# An antibody Fv against a Streptomyces PqqD family protein

Let's begin with the starting design, an antibody Fv modelled against a PqqD family protein from Streptomyces.

Target: MPLADTRRLRLVGSLHLQPGPEGTAQVVDDRTFTAAHVNTSARILLEALREPRTQEDLQAIFAKAADCSQKETVGPVARLVEELVEYGWVEEVDGEA

Starting design: VH: QVQLLESGAELARPGASVKLSCKASGYTFTDAYFQWVRQRPGQGLEWIGAIDADSGSTRYSQKFKGKATLTADTSSSTASMQLSSLASEDSAVYYCARNDILKQYWGQGTSVTVSS VL: DIQMTQSPSSLSASLGGKVTITCKANQDIYKGIAWYQHKPGKGPRLLIYYLSRLLSGISSRFSGSGSGRDYSFSISNLEPEDAATYYCLQTYTKSQTFGGGTKLEIK

A model of the two together, with the target as the first chain:
Amino acid sequence: MPLADTRRLRLVGSLHLQPGPEGTAQVVDDRTFTAAHVNTSARILLEALREPRTQEDLQAIFAKAADCSQKETVGPVARLVEELVEYGWVEEVDGEA
Amino acid sequence: QVQLLESGAELARPGASVKLSCKASGYTFTDAYFQWVRQRPGQGLEWIGAIDADSGSTRYSQKFKGKATLTADTSSSTASMQLSSLASEDSAVYYCARNDILKQYWGQGTSVTVSS
Amino acid sequence: DIQMTQSPSSLSASLGGKVTITCKANQDIYKGIAWYQHKPGKGPRLLIYYLSRLLSGISSRFSGSGSGRDYSFSISNLEPEDAATYYCLQTYTKSQTFGGGTKLEIK
């Protein structure tokens, strides 16, 4: 993951999330003109990232959604964030006031 | 008006490399997403790859991994594709495209001819 | 890479008519499909992405549909400028794949 833990993350502005079956989602990108199907874990984080969030915020959100401890989400959230940044779907937001 | 200006025609020997360029004009380059496609004589379109100029992130067709290398230079508003180890099957017209939100612009195509 | 089998390879149709072109993927692509028009001497032109979304400025005479592995593209009320080669492009995976193309002639 290339982003610092204190940095806020957000969906790239060209993305649209659409519900998929069984808690999944489709990600449509109006800039790249691509679309992909994502699992429930990715959907949860992508939905949360409609607003700027730190990794710690995401850990708390994911823990609540998965009904597990926040400590258990540290690794999985970090890996998923790294993948979403690599796909170009999530970006670091510069410090906002 | 946005224009994509592709580099001029290339004649190359087998085994050589060429670098094709695609320059955008008219506004900022930093949000641009570029892709490359080719068409060999008598064949359909082949997708080569894409680059996000903001992040530098790339995607490649499996066929073109090791053949094509995509770069983008935001200071010059230029996307480039280097083709290496050229062979006769690489003779084609190569097109670049720039994507903006809900818009896509294409270059005119650059002919590459690899002598046999 | 995902294989896209596009059919027919060519077809001829009359002005004002309707044509339908199909693409079959070798795996599910979950509506991750785009349709392109390509005319000689010009760059390709994106018409439709994500199954059925028309790009800005593209006529609603063009439409896309399908699901799973099976997808269709139609042009209604054919006009002379619709003569072109049309391609599907699967955009579901990082390594995108064109179909073989369909050459449309207008009689």
């Amino acid at each position: 993951m290339p982003l610092a833990d204190t940095r806020r993350l957000r969906l790239v502005g060209s993305l649209h999330l659409q519900p998929g079956p069984e808690g999944t989602a489709q990600v449509v990108d109006d800039r790249t003109f691509t679309a992909a199907h994502v699992n429930t874990s990715a959907r949860i984080l992508l939905e949360a990232l409609r607003e700027p969030r730190t990794q710690e915020d995401l850990q708390a959100i994911f823990a609540k959604a998965a009904d597990c401890s926040q400590k258990e989400t540290v690794g999985p959230v970090a890996r998923l964030v790294e993948e979403l940044v690599e796909y170009g779907w999530v970006e670091e937001v510069d410090g906002e006031a | 008006q946005v224009q994509l200006l592709e580099s001029g025609a290339e004649l190359a020997r087998p085994g050589a490399s060429v670098k094709l360029s695609c320059k955008a004009s008219g506004y900022t380059f930093t949000d641009a997403y570029f892709q490359w496609v080719r068409q060999r004589p008598g064949q359909g379109l082949e997708w080569i790859g894409a680059i996000d100029a903001d992040s530098g992130s790339t995607r490649y067709s499996q066929k073109f991994k090791g053949k094509a290398t995509l770069t983008a230079d935001t200071s010059s508003s230029t996307a480039s594709m280097q083709l290496s180890s050229l062979a006769s099957e690489d003779s084609a017209v190569y097109y670049c495209a720039r994507n903006d939100i809900l818009k896509q612009y294409w270059g005119q195509g650059t002919s590459v001819t690899v002598s046999s | 890479d995902i294989q896209m089998t596009q059919s027919p390879s060519s077809l001829s149709a009359s002005l004002g008519g309707k044509v339908t072109i199909t693409c079959k993927a070798n795996q599910d692509i979950y509506k991750g499909i785009a349709w392109y028009q390509h005319k000689p001497g010009k760059g390709p032109r994106l018409l439709i992405y994500y199954l059925s979304r028309l790009l800005s400025g593209i006529s609603s005479r063009f439409s896309g549909s399908g699901s799973g592995r099976d997808y269709s593209f139609s042009i209604s009320n054919l006009e002379p400028e619709d003569a072109a080669t049309y391609y599907c492009l699967q955009t579901y995976t990082k390594s995108q794949t064109f179909g073989g193309g369909t050459k449309l002639e207008i009689k």

Every structure here is computed, and every effect comes from comparing predicted interfaces rather than from measurement. Numbering is sequential along each chain, not by an antibody scheme. Binder residues are labelled VH or VL, and unlabelled residues belong to the target.

The Fv sits across a loop and its neighbouring strands. In the loop, Arg31 forms a salt bridge with VH Asp52, while Asp30 pairs with VL Arg53 and hydrogen-bonds to VL Tyr49. Nearby, Phe33 nestles among VH Asn99, VL Leu46, VL Tyr49 and VL Leu55. CDR-L3 lies along the strand from Thr34 to His37, and CDR-H2 reaches a helix at Glu86. This design is our current lead, and each mutant is built on the lead of the moment.

## CDR-H3 and CDR-L3

Our first mutant combines VH D100N and VH L102P, and the pair is predicted to impair binding. VH Asp100 only grazes the target, but VH Leu102 makes a backbone hydrogen bond with Asp30. The mutant has no reliable placement. Proline lacks an amide hydrogen and restricts the backbone, so it may disturb that bond, though we cannot separate the two substitutions.

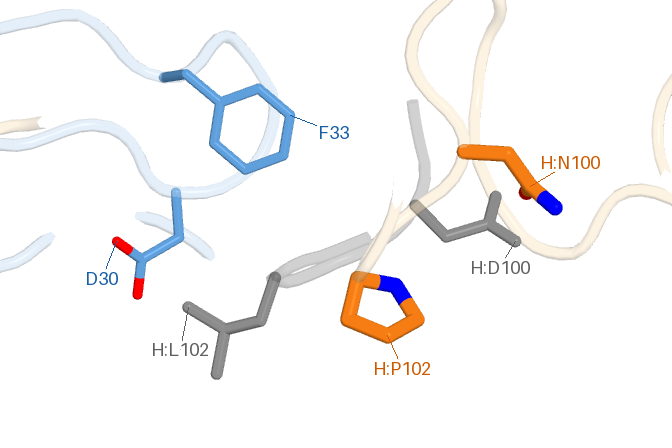
VH L102P and VH D100N near Asp30 and Phe33, with old side chains gray, new ones orange and target residues blue. Throughout, dashed lines are the polar contacts of just the one model drawn; the text goes by what most predictions agree on, which may be fewer bonds.

Under VL T91I, the predicted affinity hardly moves. VL Thr91 rests against Thr34; isoleucine, also branched, keeps that contact and adds packing and a backbone hydrogen bond with Ala35. These additions bring no clear benefit, so the threonine stays.

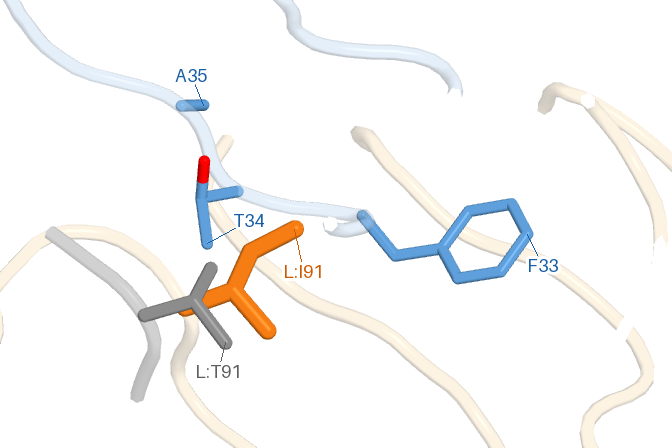
VL T91I beside Phe33, Thr34 and Ala35.

Per the model, binding after VH N99D and VH K103R moves downward. VH Asn99 hydrogen-bonds to the backbone of Arg31 and touches Phe33, which VH Lys103 merely brushes. The mutant's position is uncertain. Aspartate cannot donate a hydrogen bond as asparagine can, a possible explanation, although the arginine may contribute too.

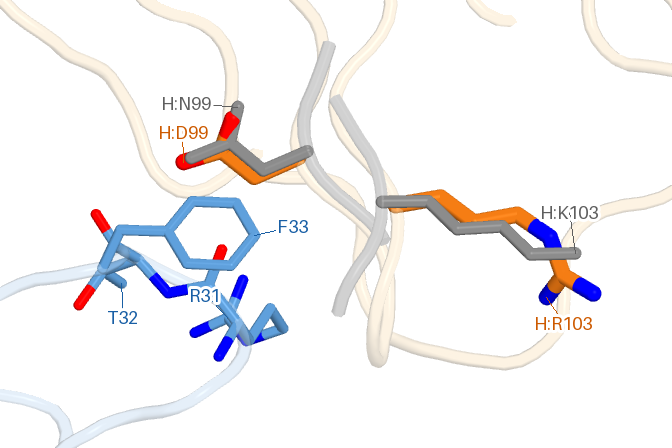
VH N99D and VH K103R, overlaid on the earlier pose near Arg31, Thr32 and Phe33.

Next to the current lead, the VL T93F mutant is expected to bind better. Neither side chain holds a steady target contact in this comparison, so direct packing does not explain the gain. Nearby, VL Thr91 acquires a backbone hydrogen bond with Ala35, suggesting that CDR-L3 settles differently. We carry VL Phe93 forward.

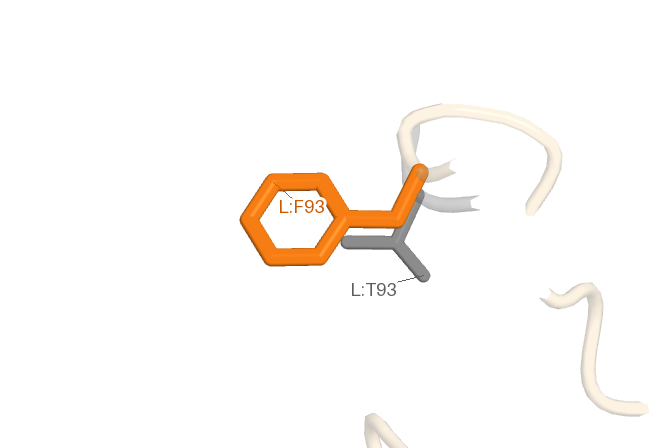
VL T93F, with no target residue near enough to draw.

Together, VH D100E and VH Q104I probably improve binding, according to the model. The glutamate, like the aspartate before it, only skims Asp30, Arg31 and Phe33. The isoleucine sits against Phe33, which the glutamine scarcely reached. Nonpolar packing on that ring is a plausible reason, though neither substitution is tested alone. Both join the current lead.

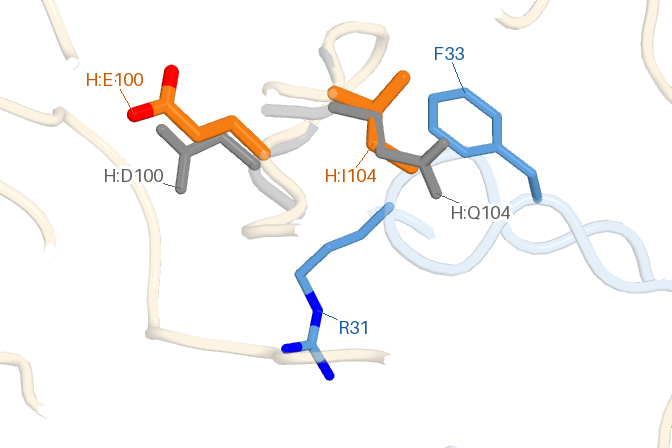
VH D100E and VH Q104I with Arg31 and Phe33.

Under VH N99E, the computed affinity drops sharply. In the current lead, VH Asn99 lies against Arg31 and hydrogen-bonds to its backbone; with glutamate, the model finds no convincing arrangement. An acid might seem a natural partner for arginine, but this site appears to need a compact, neutral amide that suits the backbone.

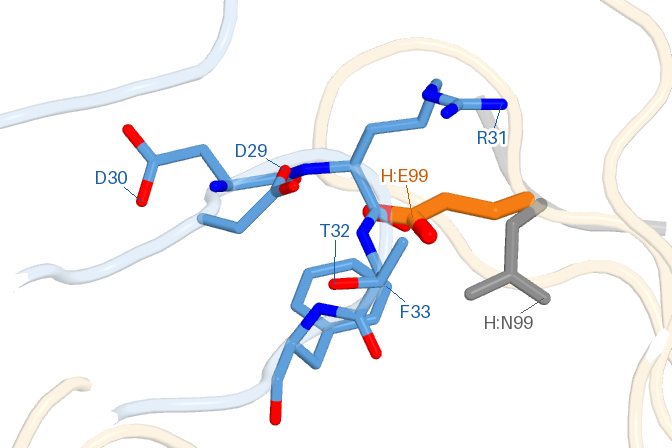
VH N99E, overlaid on the earlier pose beside the stretch from Asp29 to Phe33.

Per the model, VH I101T leaves binding about where it is. VH Ile101 leans on Ser14, whereas the smaller threonine only brushes Ser14, Asp30 and Arg31. That packing seems to contribute little, but with nothing gained, we keep isoleucine.

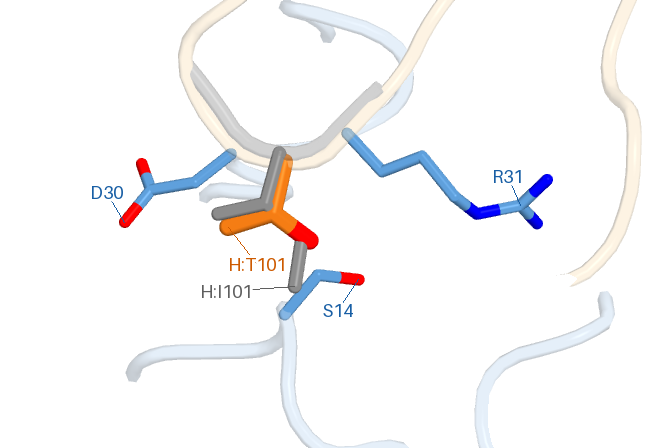
VH I101T near Ser14, Asp30 and Arg31.

The VL F93T mutant, a reversion, is predicted to bind far worse than the current lead. In this lead, which includes the CDR-H3 substitutions, VL Phe93 does engage the target: its backbone bonds with Ala35, and it fits against Ala36, Tyr87 and Trp89. Threonine sustains none of this. A large ring probably suits that aromatic patch, and may steady the backbone pairing as well.

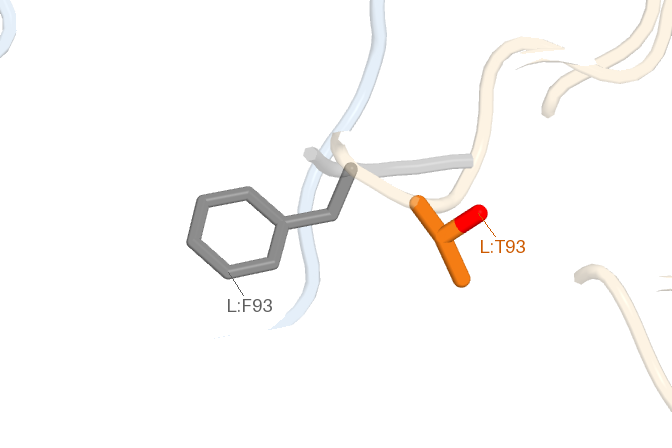
VL F93T, with the previous binder overlaid on the new pose and no target residue near enough to draw.

## The VL face and the Asp30 loop

VL Y30F probably makes no difference to predicted binding. Tyrosine and phenylalanine both lie against His37, so the hydroxyl appears dispensable when the ring remains. The current lead keeps its tyrosine.

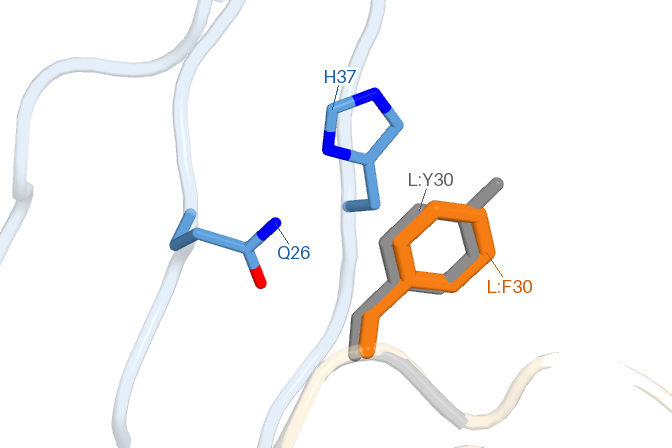
VL Y30F beside Gln26 and His37.

With VH N99W and VL Y50K, the expected affinity falls steeply. VH Asn99 bonds to the Arg31 backbone, while VL Tyr50 hydrogen-bonds to Gln18 and covers Val28 and Ala35. The mutant cannot be placed with confidence. Tryptophan may crowd the loop, and lysine brings charge to a largely nonpolar patch; either could be responsible.

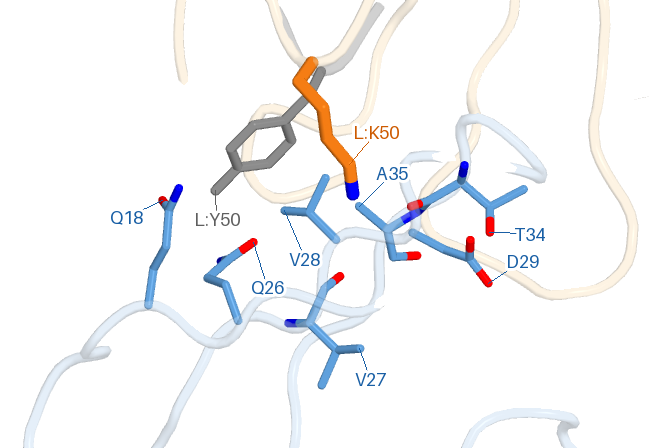
VL Y50K, overlaid on the earlier pose among Gln18, Gln26, Val28 and Ala35.

Modelled binding after VL L55K and VL K94L moves far downward. At VL position 55, lysine still touches Phe33, as leucine did. At VL position 94, leucine now meets Tyr87, which lysine only grazed. The contacts alone do not explain the loss. One possibility is the cost of burying a charge in the greasy surroundings of Phe33.

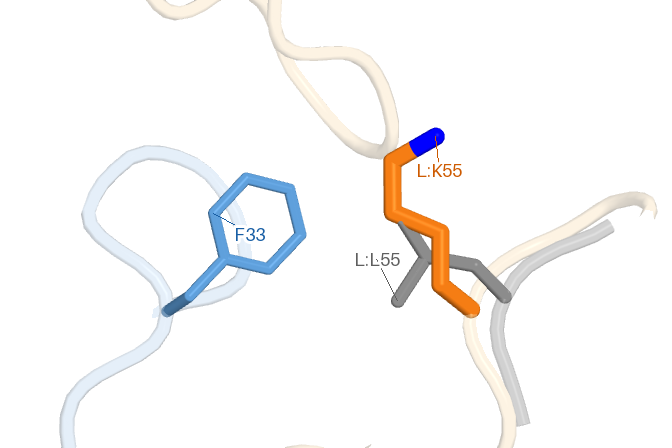
VL L55K next to Phe33.

Against the current lead, the mutant with VH I101A and VL G32L is predicted to bind worse. The alanine gives up contact with Ser14, while the leucine reaches Ala35 and Ala36, where glycine only skimmed Ala35.

The neighbours also shift. VH Asn99 gains a bond to the Thr32 backbone, and VL Tyr50 trades packing on Ala35 for Gln18. VH Tyr33 loses Arg31, and VL Thr91 loses Thr34. Since threonine was tolerated at VH position 101, the added bulk in VL is a reasonable suspect, though unproven.

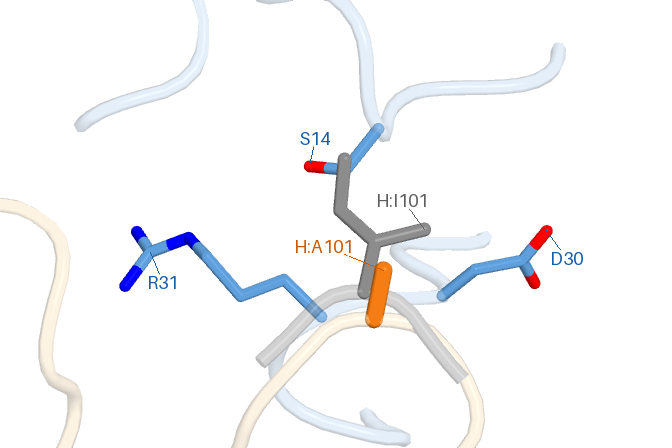
VH I101A near Ser14, Asp30 and Arg31.

Combining VL Y30R and VL Y49K is expected to impair binding severely. VL Tyr30 rests on His37, and VL Tyr49 both bonds to Asp30 and flanks Phe33. With two flexible, positive side chains in their places, no dependable pose emerges. Lysine could in principle pair with Asp30, but the lost rings may matter more.

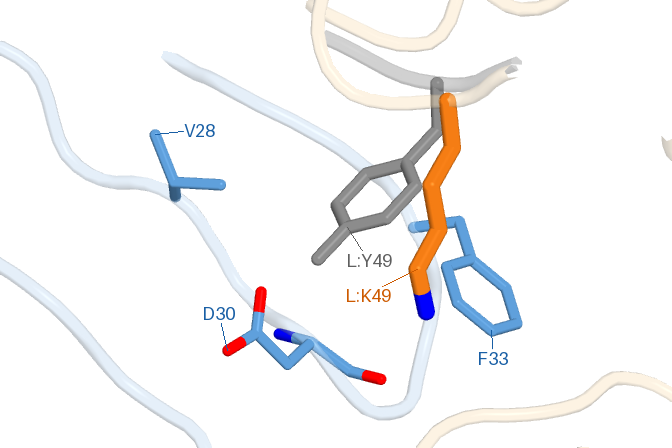
VL Y49K, overlaid on the earlier pose with Val28, Asp30 and Phe33.

Under VH I101E and VL F93T, the predicted affinity moves far downward. The glutamate keeps the isoleucine's contact with Ser14 but also presses against Asp30, bringing like charges together. The threonine again loses the hold on Ala35, Ala36, Tyr87 and Trp89. That reversion causes a large drop alone, so we cannot tell what repulsion adds.

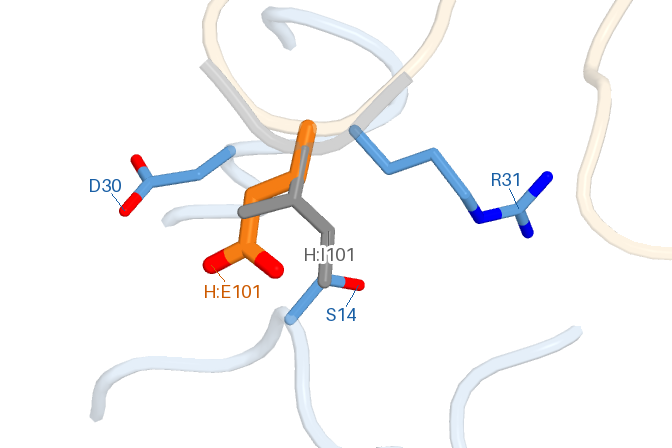
VH I101E with Ser14, Asp30 and Arg31.

Per the model, binding after VL Y49L declines steeply. Here the tyrosine is replaced on its own, and the Fv no longer docks reliably. Leucine is hydrophobic, but offers neither a hydroxyl for Asp30 nor a flat ring beside Phe33. This framework position probably benefits from the combination, although we cannot say which feature counts more.

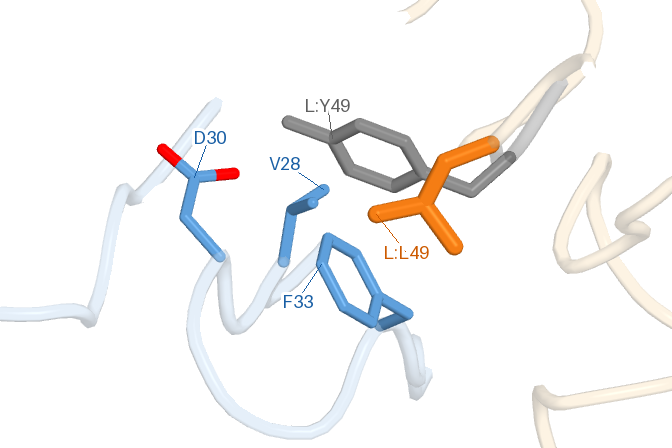
VL Y49L, overlaid on the earlier pose near Val28, Asp30 and Phe33.

## The strand from Thr34 to His37 and the helix

Next to the current lead, the mutant with VH L102G and VL F93T is computed to bind worse. Glycine keeps the backbone bond with Asp30 but loses the leucine's packing. Threonine again gives up Ala35 and the aromatic patch; VL Thr91 also loses its bond to Ala35, while VL Tyr50 picks up Gln26. The drop is milder than for the reversion alone, which the contacts do not readily explain.

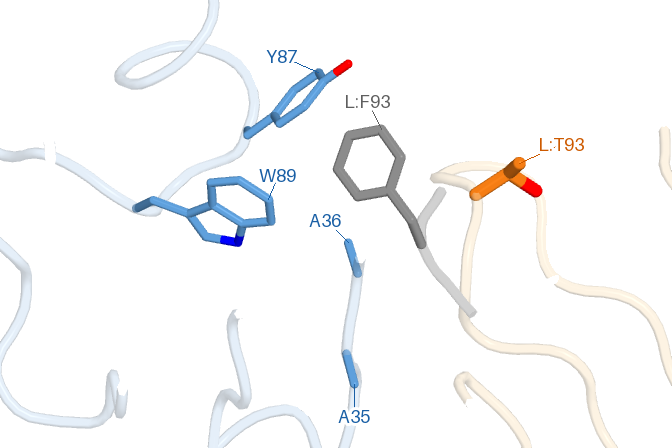
VL F93T with Ala35, Ala36, Tyr87 and Trp89.

VL Y30N with VL L55M is predicted to weaken binding greatly. The original side chains lie against His37 and Phe33, respectively, and the mutant's placement is unresolved. Asparagine removes the ring that the tolerated phenylalanine preserved, while methionine stays nonpolar but changes shape. Either, or both, could account for the loss.

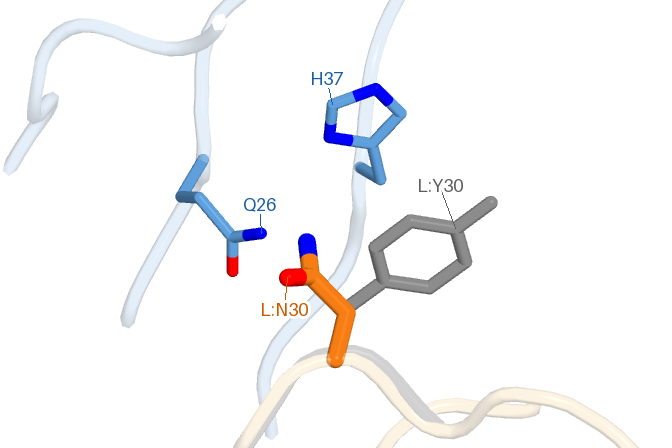
VL Y30N, overlaid on the earlier pose beside Gln26 and His37.

Under VH S57R and VL Y92N, the predicted affinity rises sharply. VH Ser57 bonds only to the Glu86 backbone; arginine bonds to the backbones of Val85 and Glu86 and lies along Glu86 and Tyr87. Its long, positive side chain plausibly suits the carbonyls exposed at the end of a helix.

The asparagine, meanwhile, gives up the tyrosine's packing on Ala36 and His37 and only grazes Thr34 and Ala35. VH Arg59 switches its backbone partner from Tyr87 to Glu86, VL Tyr30 gains Gln26, and VL Thr91 loses its packing on Thr34. The arginine is the more obvious explanation, but the credit belongs to the pair, and both are kept.

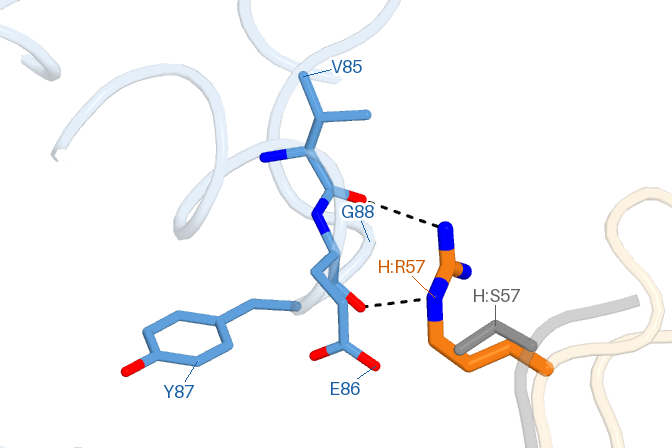
VH S57R with Val85, Glu86, Tyr87 and Gly88.

## The interface as a whole

That mutant is our best design overall. It carries VH S57R, VH D100E, VH Q104I, VL Y92N and VL T93F, and is predicted to bind far better than the start, with a confidently modelled interface.

Final design: VH: QVQLLESGAELARPGASVKLSCKASGYTFTDAYFQWVRQRPGQGLEWIGAIDADSGRTRYSQKFKGKATLTADTSSSTASMQLSSLASEDSAVYYCARNEILKIYWGQGTSVTVSS VL: DIQMTQSPSSLSASLGGKVTITCKANQDIYKGIAWYQHKPGKGPRLLIYYLSRLLSGISSRFSGSGSGRDYSFSISNLEPEDAATYYCLQTNFKSQTFGGGTKLEIK

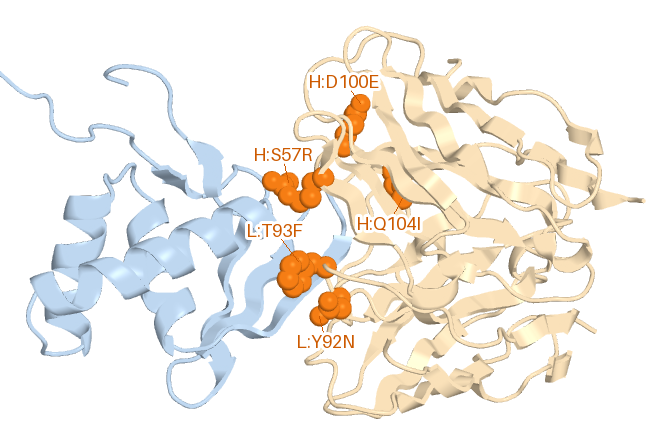
The final complex, with the target pale blue, the binder pale orange and side chains that differ from the start shown as orange spheres.

So what does this target want? At the loop, the predictions favor a small, neutral amide at VH position 99 for the Arg31 backbone, and tyrosine at VL position 49 between Asp30 and Phe33. The salt bridges from VH Asp52 to Arg31 and VL Arg53 to Asp30 are present in both the starting and final designs, though neither is probed.

Around Phe33, they favor nonpolar company, such as VL Leu55 and VH Ile104. Along the strands, they favor rings: VL Phe93 against Ala36, Tyr87 and Trp89, tyrosine or phenylalanine at VL position 30 against His37, and probably VL Tyr50 over Val28. At the helix, they favor VH Arg57 reaching the backbone, tested only alongside VL Asn92. Isoleucine and threonine serve about equally at VH position 101 and VL position 91.

The clearest things to avoid, by these predictions, are glutamate at VH position 99, leucine at VL position 49 and threonine at VL position 93. Paired substitutions also counsel caution with lysine beside Phe33 or Val28, proline at VH position 102 and bulk at VL position 32.